# Fitting a minibinder to a Cystobacter TIGR02265 family protein

The surface this binder covers is mostly helical, with a loop and short stretches of strand along one edge, and it carries both nonpolar and charged side chains. It belongs to the target, a TIGR02265 family protein from Cystobacter.

Target sequence: MTPTHTTRGLFVRSFQAAVLALGEGDAEVLERCRQVWAQHDTYVDSFYYPSRLQLEVLDVALSPLAARHGGPARVLRMLGRRCVRDFLASHIGRALLVAAGSDARRLLSHAPEAYRIAVSGSVHSLRWLGPNHCEWTMHRDFMPMPFQEGVIQGLFEEARILGVTVFGRQLDTLEGAYDISWR

The 90-residue minibinder starts as: MKDDKVLKKFKKELAKLFKKEDFKFPDPEFVEKLMEIVAKMMEEGGKDGELSPEEADILFKLLVAIFDRFFSNFDEKDFEEELEELEEEE

Computed backbone of the complex, before any changes:
Amino acid sequence: MTPTHTTRGLFVRSFQAAVLALGEGDAEVLERCRQVWAQHDTYVDSFYYPSRLQLEVLDVALSPLAARHGGPARVLRMLGRRCVRDFLASHIGRALLVAAGSDARRLLSHAPEAYRIAVSGSVHSLRWLGPNHCEWTMHRDFMPMPFQEGVIQGLFEEARILGVTVFGRQLDTLEGAYDISWR
Amino acid sequence: MKDDKVLKKFKKELAKLFKKEDFKFPDPEFVEKLMEIVAKMMEEGGKDGELSPEEADILFKLLVAIFDRFFSNFDEKDFEEELEELEEEE
């Protein structure tokens, strides 16, 4: 049984924008992406769409984009960083940043809940390993680890928290752990 | 520690919303307006006086609770059903 996993239209549209930006100049790849997006007549920020949509886009675009942008992991990190920046401009994202107040521990204490509003179907937990060190585990996560590394990196960048290091590990098929430290 | 100042302000803004708008529940536009109210309260906290970290936590949790309660998607049900299927061998 495949878990049900949905993504809010705001995040879907942010992903579309990121793919279009990174794929500029490759009309064939972008046309294939548009065929995937044509599964839905419209993309409304507050609606939910199957998260497999994102995986279908990666299926057609990742290799061409990787060839242009220095490899698949780098492209995935760029996509994740761009997507979280757009999410953080939303009402929920702005509220998260205010609650964080440029404090990494406060940011991380709220970020999994904000994530679950944008993307449902995954389960998140935190393990505090020290005052400047946290492990964020994502269960039932279908996105590749570098994408989530980019999301976390972008989250810290938008919160203006410097010196962050993010390192992902695959614990199981659908379980990733992200080791996060900051100065 | 309990701080009902923020909740009172939220209740006042909510009352204004219902007075000015003809929403039928649940309505995506209603949820967006509620989230906008909370976000504005958090942003304006810096203009009218500093929003304490505790008050910011309360407002953020309120925002999440509003979303979960009124606009939590159909996927929570599907997710729970899939968990039950994964547990059927107990």

Nothing here has been assayed; every structure and every effect on binding is a model's prediction. Each candidate is built on, and compared with, the parent sequence, meaning the best design so far. All substitutions are in the binder.

## Methionine 35 to lysine

Relative to the starting sequence, methionine 35 to lysine is predicted to bind worse. It puts a positive charge in place of a flexible, nonpolar side chain in the second helix. Neither version docks reliably, so there are no contacts to explain the loss, and the parent stays.

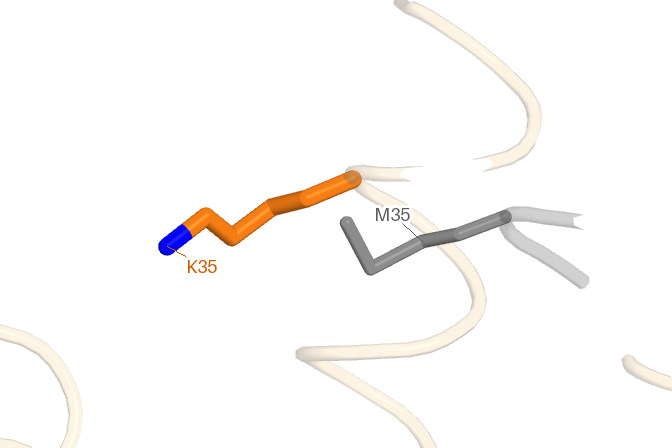
Methionine 35 to lysine, with the old binder laid onto the new pose and no target residue near enough to draw; close-ups show old side chains in gray, new ones in orange and target residues in blue. Throughout, dashed lines are the polar contacts of just the one model drawn; a bond that most other predictions lack is treated as absent in the text.

## Glutamate 43 to lysine

For glutamate 43 to lysine, the computed result is weaker binding. This reverses a charge farther along the same helix, but the binder's placement remains uncertain, so we cannot say what that charge faces. Glu43 is kept.

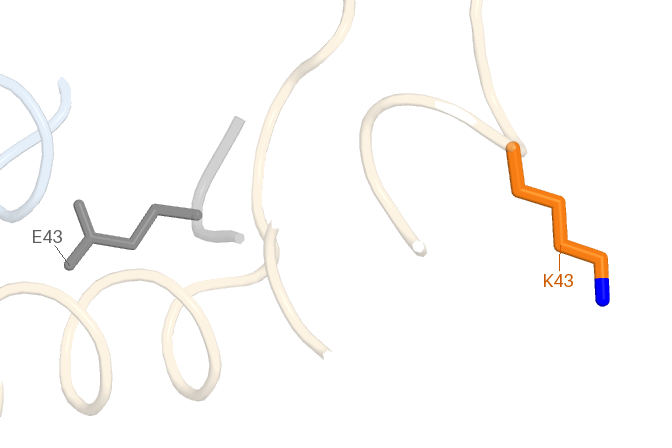
Glutamate 43 to lysine, with the old binder laid onto the new pose and no target residue within drawing range.

## Glutamate 43 to tyrosine, phenylalanine 79 to alanine

Introducing glutamate 43 to tyrosine with phenylalanine 79 to alanine lowers the predicted affinity. The second helix loses an acid and the fourth loses an aromatic ring. With no trustworthy pose, neither can be singled out, and both are dropped.

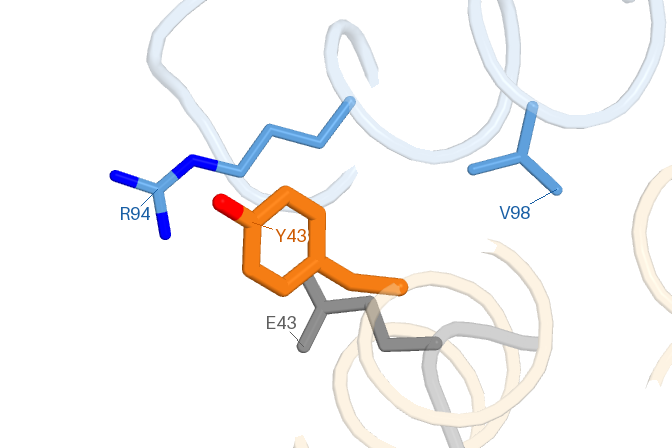
Glutamate 43 to tyrosine, with the target's Arg94 and Val98.

## Aspartate 57 to glutamine, phenylalanine 71 to serine

Against the parent sequence, aspartate 57 to glutamine with phenylalanine 71 to serine is expected to bind about the same. One removes a charge from the third helix, the other a ring from the following loop. The binder still has no settled position, so this says little about either site, and the parent stands.

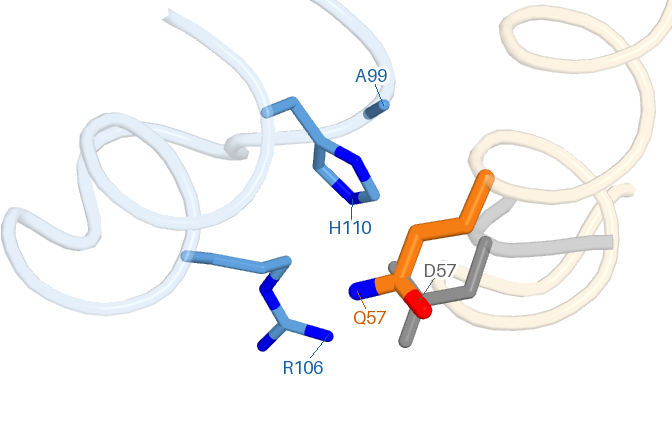
Aspartate 57 to glutamine, with the target's Ala99, Arg106 and His110.

## Alanine 39 to valine, leucine 63 to valine

With alanine 39 to valine and leucine 63 to valine, predicted binding improves greatly. A well-defined complex now appears. Val39, in the binder's second helix, rests against the target's His91 and Arg94, while Val63, in the third, meets the target's Ile92 and Ala95.

One side chain grows and the other shrinks, which suggests that compact, branched groups let both helices settle against the same target helix. We cannot divide the credit, and both valines enter the parent sequence.

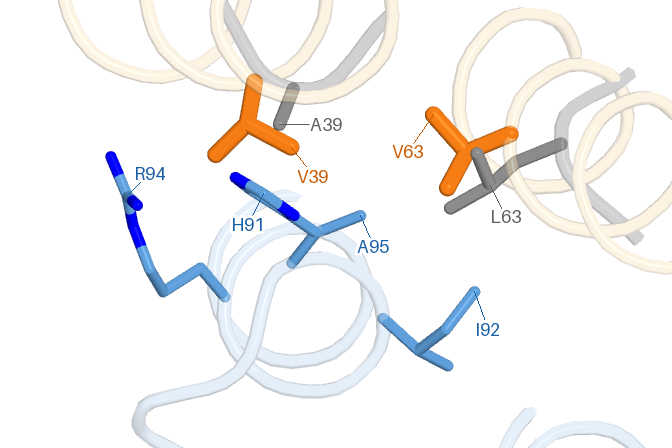
Leucine 63 to valine and alanine 39 to valine, with the target's His91, Ile92, Arg94 and Ala95.

## Valine 39 to tyrosine, valine 63 to tyrosine

Changing valine 39 to tyrosine and valine 63 to tyrosine sharply lowers the modelled affinity. The valines lay directly against the target's helix, and with tyrosines in their place the defined pose disappears. Probably at least one ring is too bulky for the space. The valines stay.

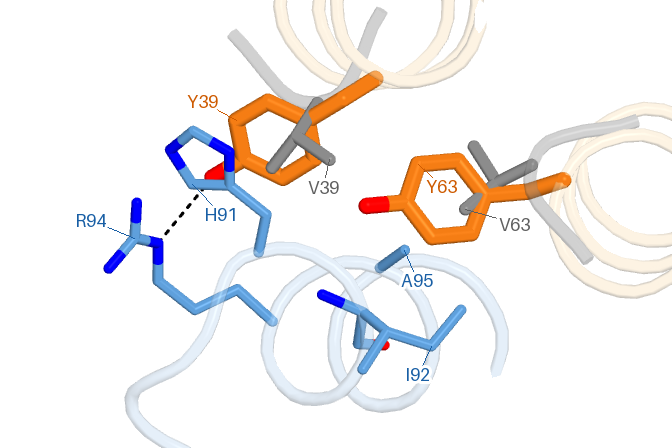
Valine 63 to tyrosine and valine 39 to tyrosine, with the target's His91, Ile92, Arg94 and Ala95.

## Glutamate 43 to tryptophan, proline 53 to asparagine, aspartate 68 to leucine

Relative to the parent sequence, these three substitutions are predicted to bind far worse. In the parent, Glu43 forms a salt bridge with the target's Arg94 and leans on its Val98. The binder's Pro53 has a backbone hydrogen bond to target Arg106, and its Asp68 pairs with target Arg116.

The candidate no longer docks convincingly. Removing acids that answer the target's arginines is a plausible cause, though no single change is isolated. All three are discarded.

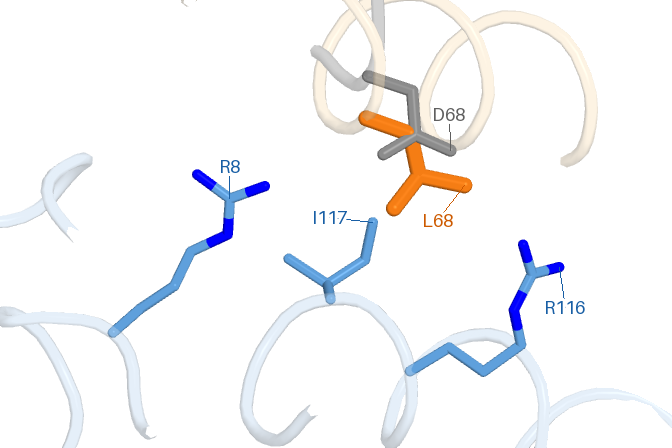
Aspartate 68 to leucine, with the target's Arg8, Arg116 and Ile117.

## Glutamate 32 to asparagine, proline 53 to aspartate, phenylalanine 67 to aspartate

The prediction for this trio is that binding improves. The binder's Asp53 keeps proline's backbone hydrogen bond to target Arg106, and adds side-chain packing and a salt bridge to it. The binder's Phe67 had lain against the target's Arg8, Ser46, Ile92 and Ile117; Asp67 keeps the Ile92 contact and pairs with Arg8. Position 32 only grazes target His91 in either form.

Matching acids to arginines seems the likeliest source of the gain, although the changes come as a set. All three are carried forward.

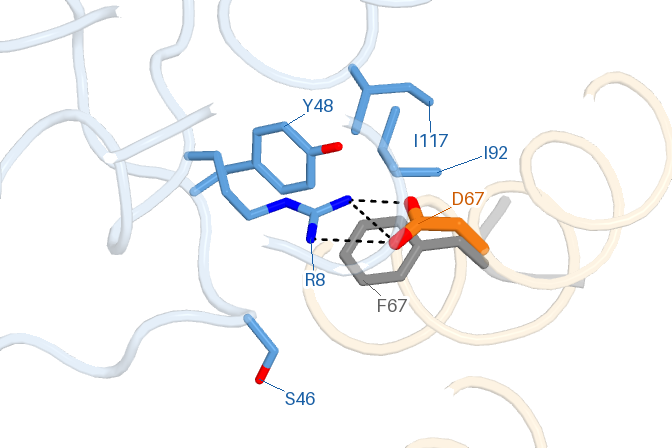
Phenylalanine 67 to aspartate, with the target's Arg8, Ser46, Tyr48, Ile92 and Ile117.

## Methionine 35 to lysine, leucine 83 to tyrosine, glutamate 88 to asparagine

Introducing these three substitutions leaves the predicted affinity about where it was. Like methionine, the binder's Lys35 lies against target His91, but its charge comes close to the like charge of target Arg8. Positions 83 and 88, in the fourth helix, make no lasting contact before or after. The binder's Phe60 gains target Ala114 while its Asp67 loses target Ile92, so the shifts may cancel. The parent is unchanged.

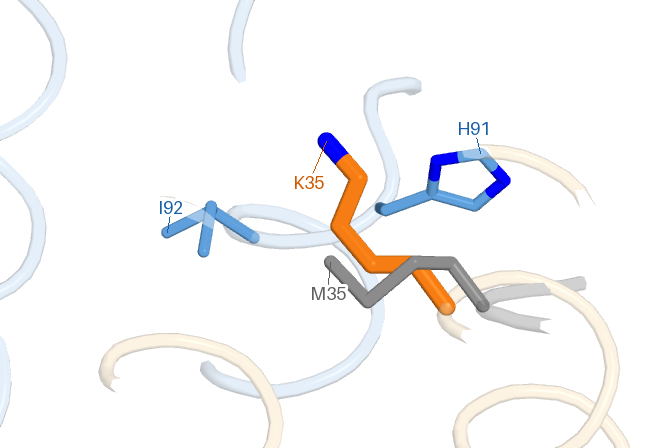
Methionine 35 to lysine, with the target's His91 and Ile92.

## Phenylalanine 71 to histidine, phenylalanine 74 to tryptophan

Compared with the parent sequence, phenylalanine 71 to histidine with phenylalanine 74 to tryptophan is predicted to bind about equally well. Both sit in a binder loop. His71 preserves the contact with target Ser46, and Trp74 brushes target Phe47 as lightly as phenylalanine did. One flat ring apparently serves as well as another here, and the phenylalanines remain.

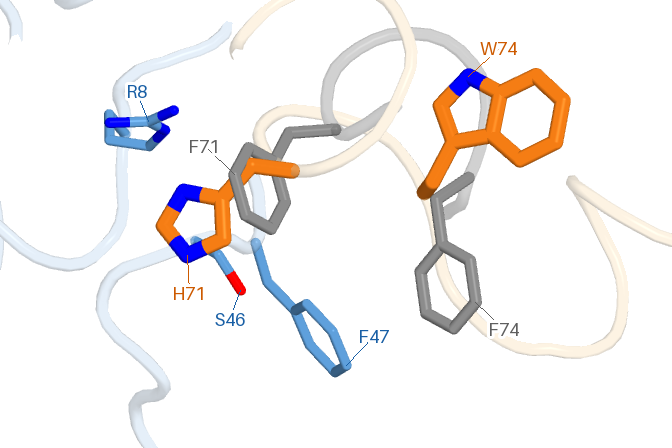
Phenylalanine 71 to histidine and phenylalanine 74 to tryptophan, with the target's Arg8, Ser46 and Phe47.

## Glycine 46 to alanine, glutamate 82 to leucine

For glycine 46 to alanine with glutamate 82 to leucine, computed binding improves. The binder's Ala46 just reaches target Val98, where glycine had no steady contact, and position 82 stays clear of the target. Elsewhere, the binder's Phe70 and Phe71 gain contacts with the target's Ser46 and Phe47, respectively, while Asp53 loses its backbone hydrogen bond to target Arg106.

Alanine favors a helix more than glycine does, so the benefit may come through the binder's own fold, but the direct contacts explain little. Both substitutions join the parent sequence.

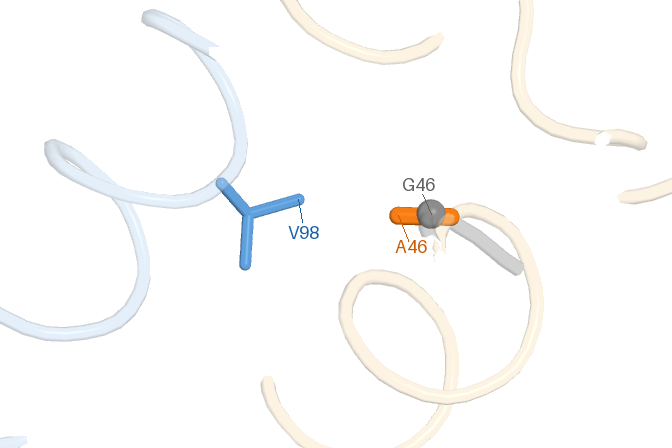
Glycine 46 to alanine, with the target's Val98.

## Methionine 35 to threonine, glutamate 43 to tryptophan

Making methionine 35 to threonine and glutamate 43 to tryptophan cuts the predicted affinity steeply. Thr35 still meets target His91, but Trp43 cannot replace the salt bridge to target Arg94 and only skims target Val98. The binder's Glu36 also loses its hydrogen bond to His91 and its own salt bridge to Arg94.

Asp53 regains its backbone bond to target Arg106, but leaving Arg94 without these acidic partners probably costs much more. The pair is set aside.

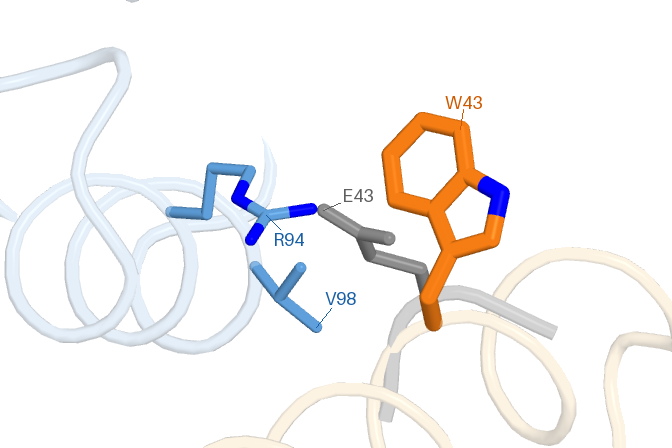
Glutamate 43 to tryptophan, with the target's Arg94 and Val98.

## Methionine 35 to lysine

Relative to the present parent sequence, methionine 35 to lysine is predicted to bind better. Lysine's long aliphatic stem keeps the contact with target His91, this time without a close approach to target Arg8. The binder's Asn32 now settles against His91, and its Phe60 reaches target Ile92. Its Asp67 trades the Arg8 salt bridge for a backbone hydrogen bond and lets go of Ile92, while its Glu43 leaves target Val98.

This substitution was unfavorable in the starting sequence and neutral alongside two others, so its value seems to depend on the surrounding residues, perhaps through small shifts in seating. Lys35 is carried forward.

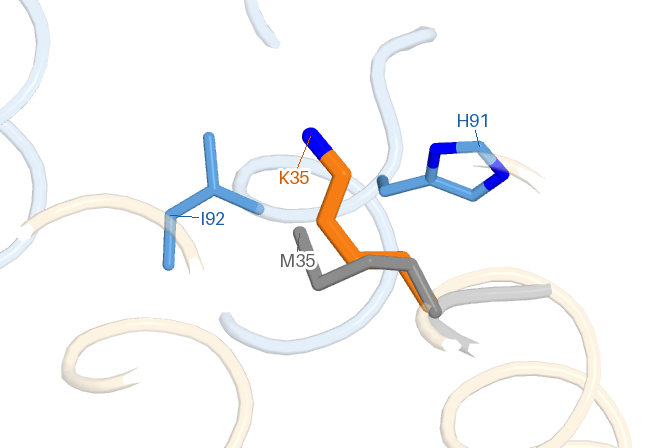
Methionine 35 to lysine, with the target's His91 and Ile92.

## Phenylalanine 71 to valine, aspartate 78 to glutamate

With phenylalanine 71 to valine and aspartate 78 to glutamate, modelled binding deteriorates. The binder's Phe71 now lies against the target's Phe47 and Tyr48, and the shorter valine holds neither. Position 78 remains off the interface. The binder's Phe70 and Phe60 also lose target Ser46 and Ile92, respectively, although its Asp57 gains packing against target His110. Lost aromatic packing is the likely cost, and the parent is retained.

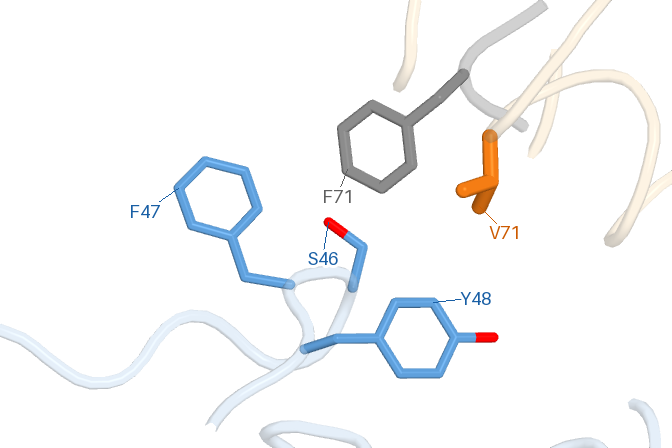
Phenylalanine 71 to valine, with the target's Ser46, Phe47 and Tyr48.

## Glutamate 36 to aspartate, leucine 51 to glutamine

Introducing glutamate 36 to aspartate with leucine 51 to glutamine greatly lowers the expected affinity. Asp36 still touches target His91 but loses both the hydrogen bond to it and the salt bridge to target Arg94. The charge is unchanged, so the acid probably needs glutamate's extra methylene to reach.

Loop position 51 only grazes target Val98 either way, though a polar residue there could disturb the binder's fold. The binder's Ala56 also leaves target Ala99, and Lys35 nears target Arg8 again. Neither substitution is kept.

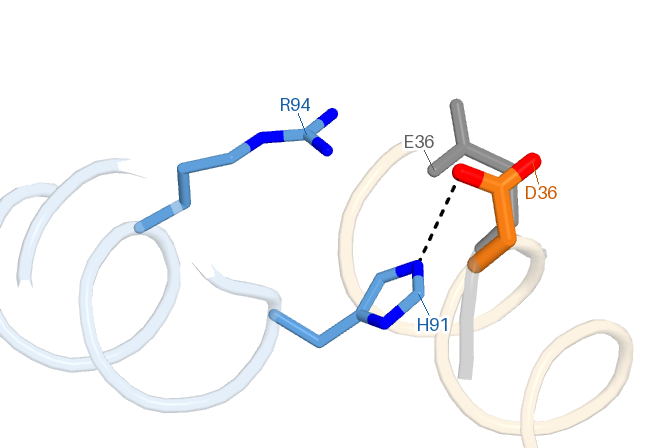
Glutamate 36 to aspartate, with the target's His91 and Arg94.

## Valine 39 to isoleucine, glutamate 43 to glutamine

Against the parent sequence, valine 39 to isoleucine with glutamate 43 to glutamine is predicted to bind far worse. Ile39 keeps valine's contacts with the target's His91 and Arg94. Gln43 has nearly glutamate's shape but no charge, and the Arg94 salt bridge dwindles to a glancing touch.

Every replacement of Glu43 so far has come in a poorer candidate, which points to the charge, although isoleucine's added bulk may contribute. The parent stays.

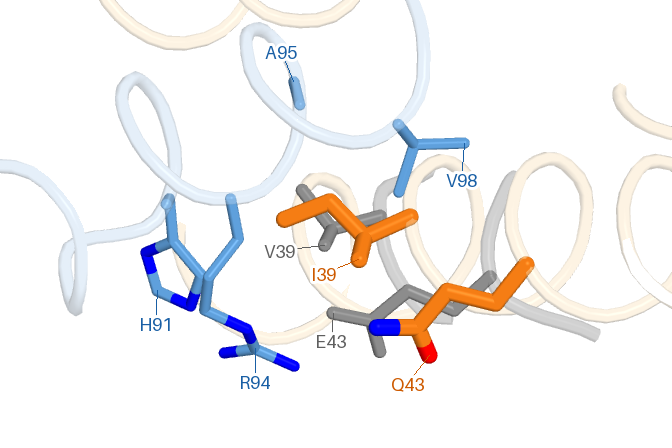
Valine 39 to isoleucine and glutamate 43 to glutamine, with the target's His91, Arg94, Ala95 and Val98.

## Lysine 40 to serine, phenylalanine 71 to valine

For lysine 40 to serine with phenylalanine 71 to valine, the prediction is much weaker binding. Val71 again gives up the target's Phe47 and Tyr48, and the binder's Phe70 again slips off target Ser46. Its Asn32 also leaves target His91. Position 40 only skirts target Arg94 in either form, so the contacts do not readily explain why this pair falls further than the earlier Val71 candidate. Both changes are dropped.

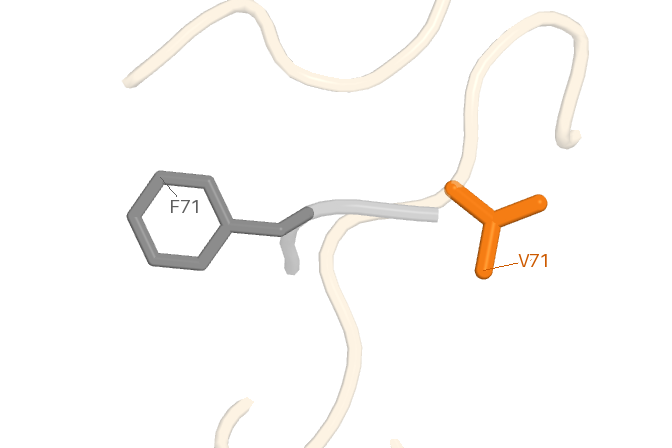
Phenylalanine 71 to valine, with the old binder laid onto the new pose and no target residue close enough to show.

## Proline 28 to leucine, glutamate 90 to serine

Introducing proline 28 to leucine with glutamate 90 to serine lowers the computed affinity. Leu28 makes faint contact with the target's Val44 and Ser46, which proline did not, and the binder's last residue stays away from the interface. The binder's Asn32 loses target His91, while Glu43 regains target Val98 and Asp67 its salt bridge with target Arg8. These shifts offer no clear cause, though proline may help shape the start of the second helix. The parent is kept.

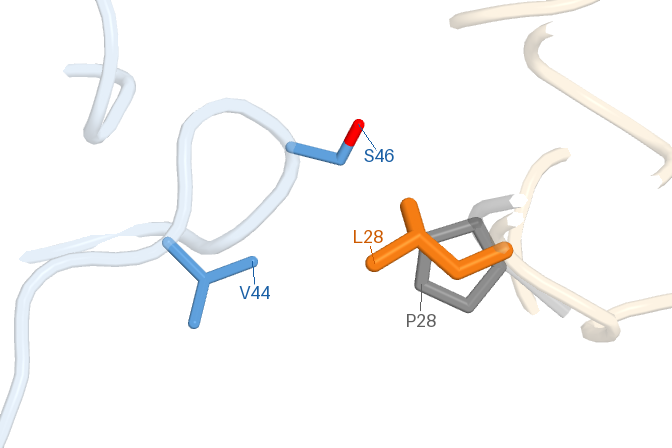
Proline 28 to leucine, with the target's Val44 and Ser46.

## What the target asks of a binder

The best design overall carries Asn32, Lys35, Val39, Ala46, Asp53, Val63, Asp67 and Leu82. It has a confidently modelled interface and is predicted to bind far better than the starting sequence.

Final sequence: MKDDKVLKKFKKELAKLFKKEDFKFPDPEFVNKLKEIVVKMMEEGAKDGELSDEEADILFKLVVAIDDRFFSNFDEKDFEELLEELEEEE

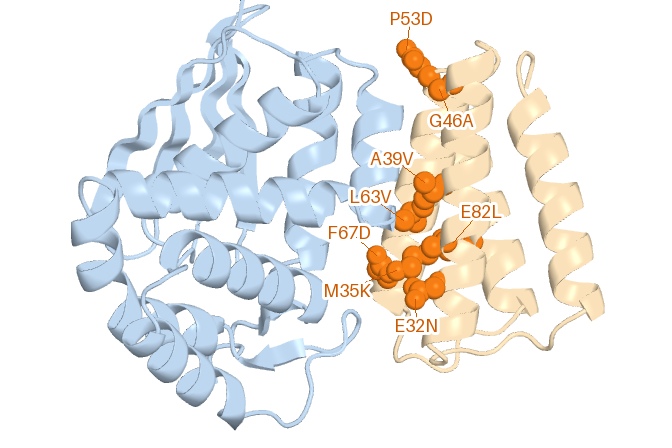
The whole final complex, with the target in pale blue, the binder in pale orange and side chains that differ from the start as orange spheres.

The predictions favor a closely fitted nonpolar center. The binder's Val39 and Val63 sit against the target helix running from His91 to Ala95, and tyrosines at both are too much. The binder's Phe60 spreads from the target's Ile92 and Leu96 across to His110 and Ala114, flanked by Met42, Ala56 and Val64, though none of these four binder positions was varied.

Around that center, they favor acids facing the target's arginines. The binder's Glu36 and Glu43 both engage Arg94, and shortening the first or neutralizing the second accompanies large predicted losses. Its Asp53 and Asp57 pair with Arg106. Its Asp67 meets Arg8 through a backbone hydrogen bond; the salt bridge there returns in several poorer candidates and seems insufficient by itself.

At the edge, the predictions favor a ring at binder position 71, beside Phe70, to cover the target's Phe47 and Tyr48, and valine there is best avoided. The binder's Asn32 and Lys35 suit the target's His91 in this design, but the lysine helps in only one setting and should be judged afresh in any other.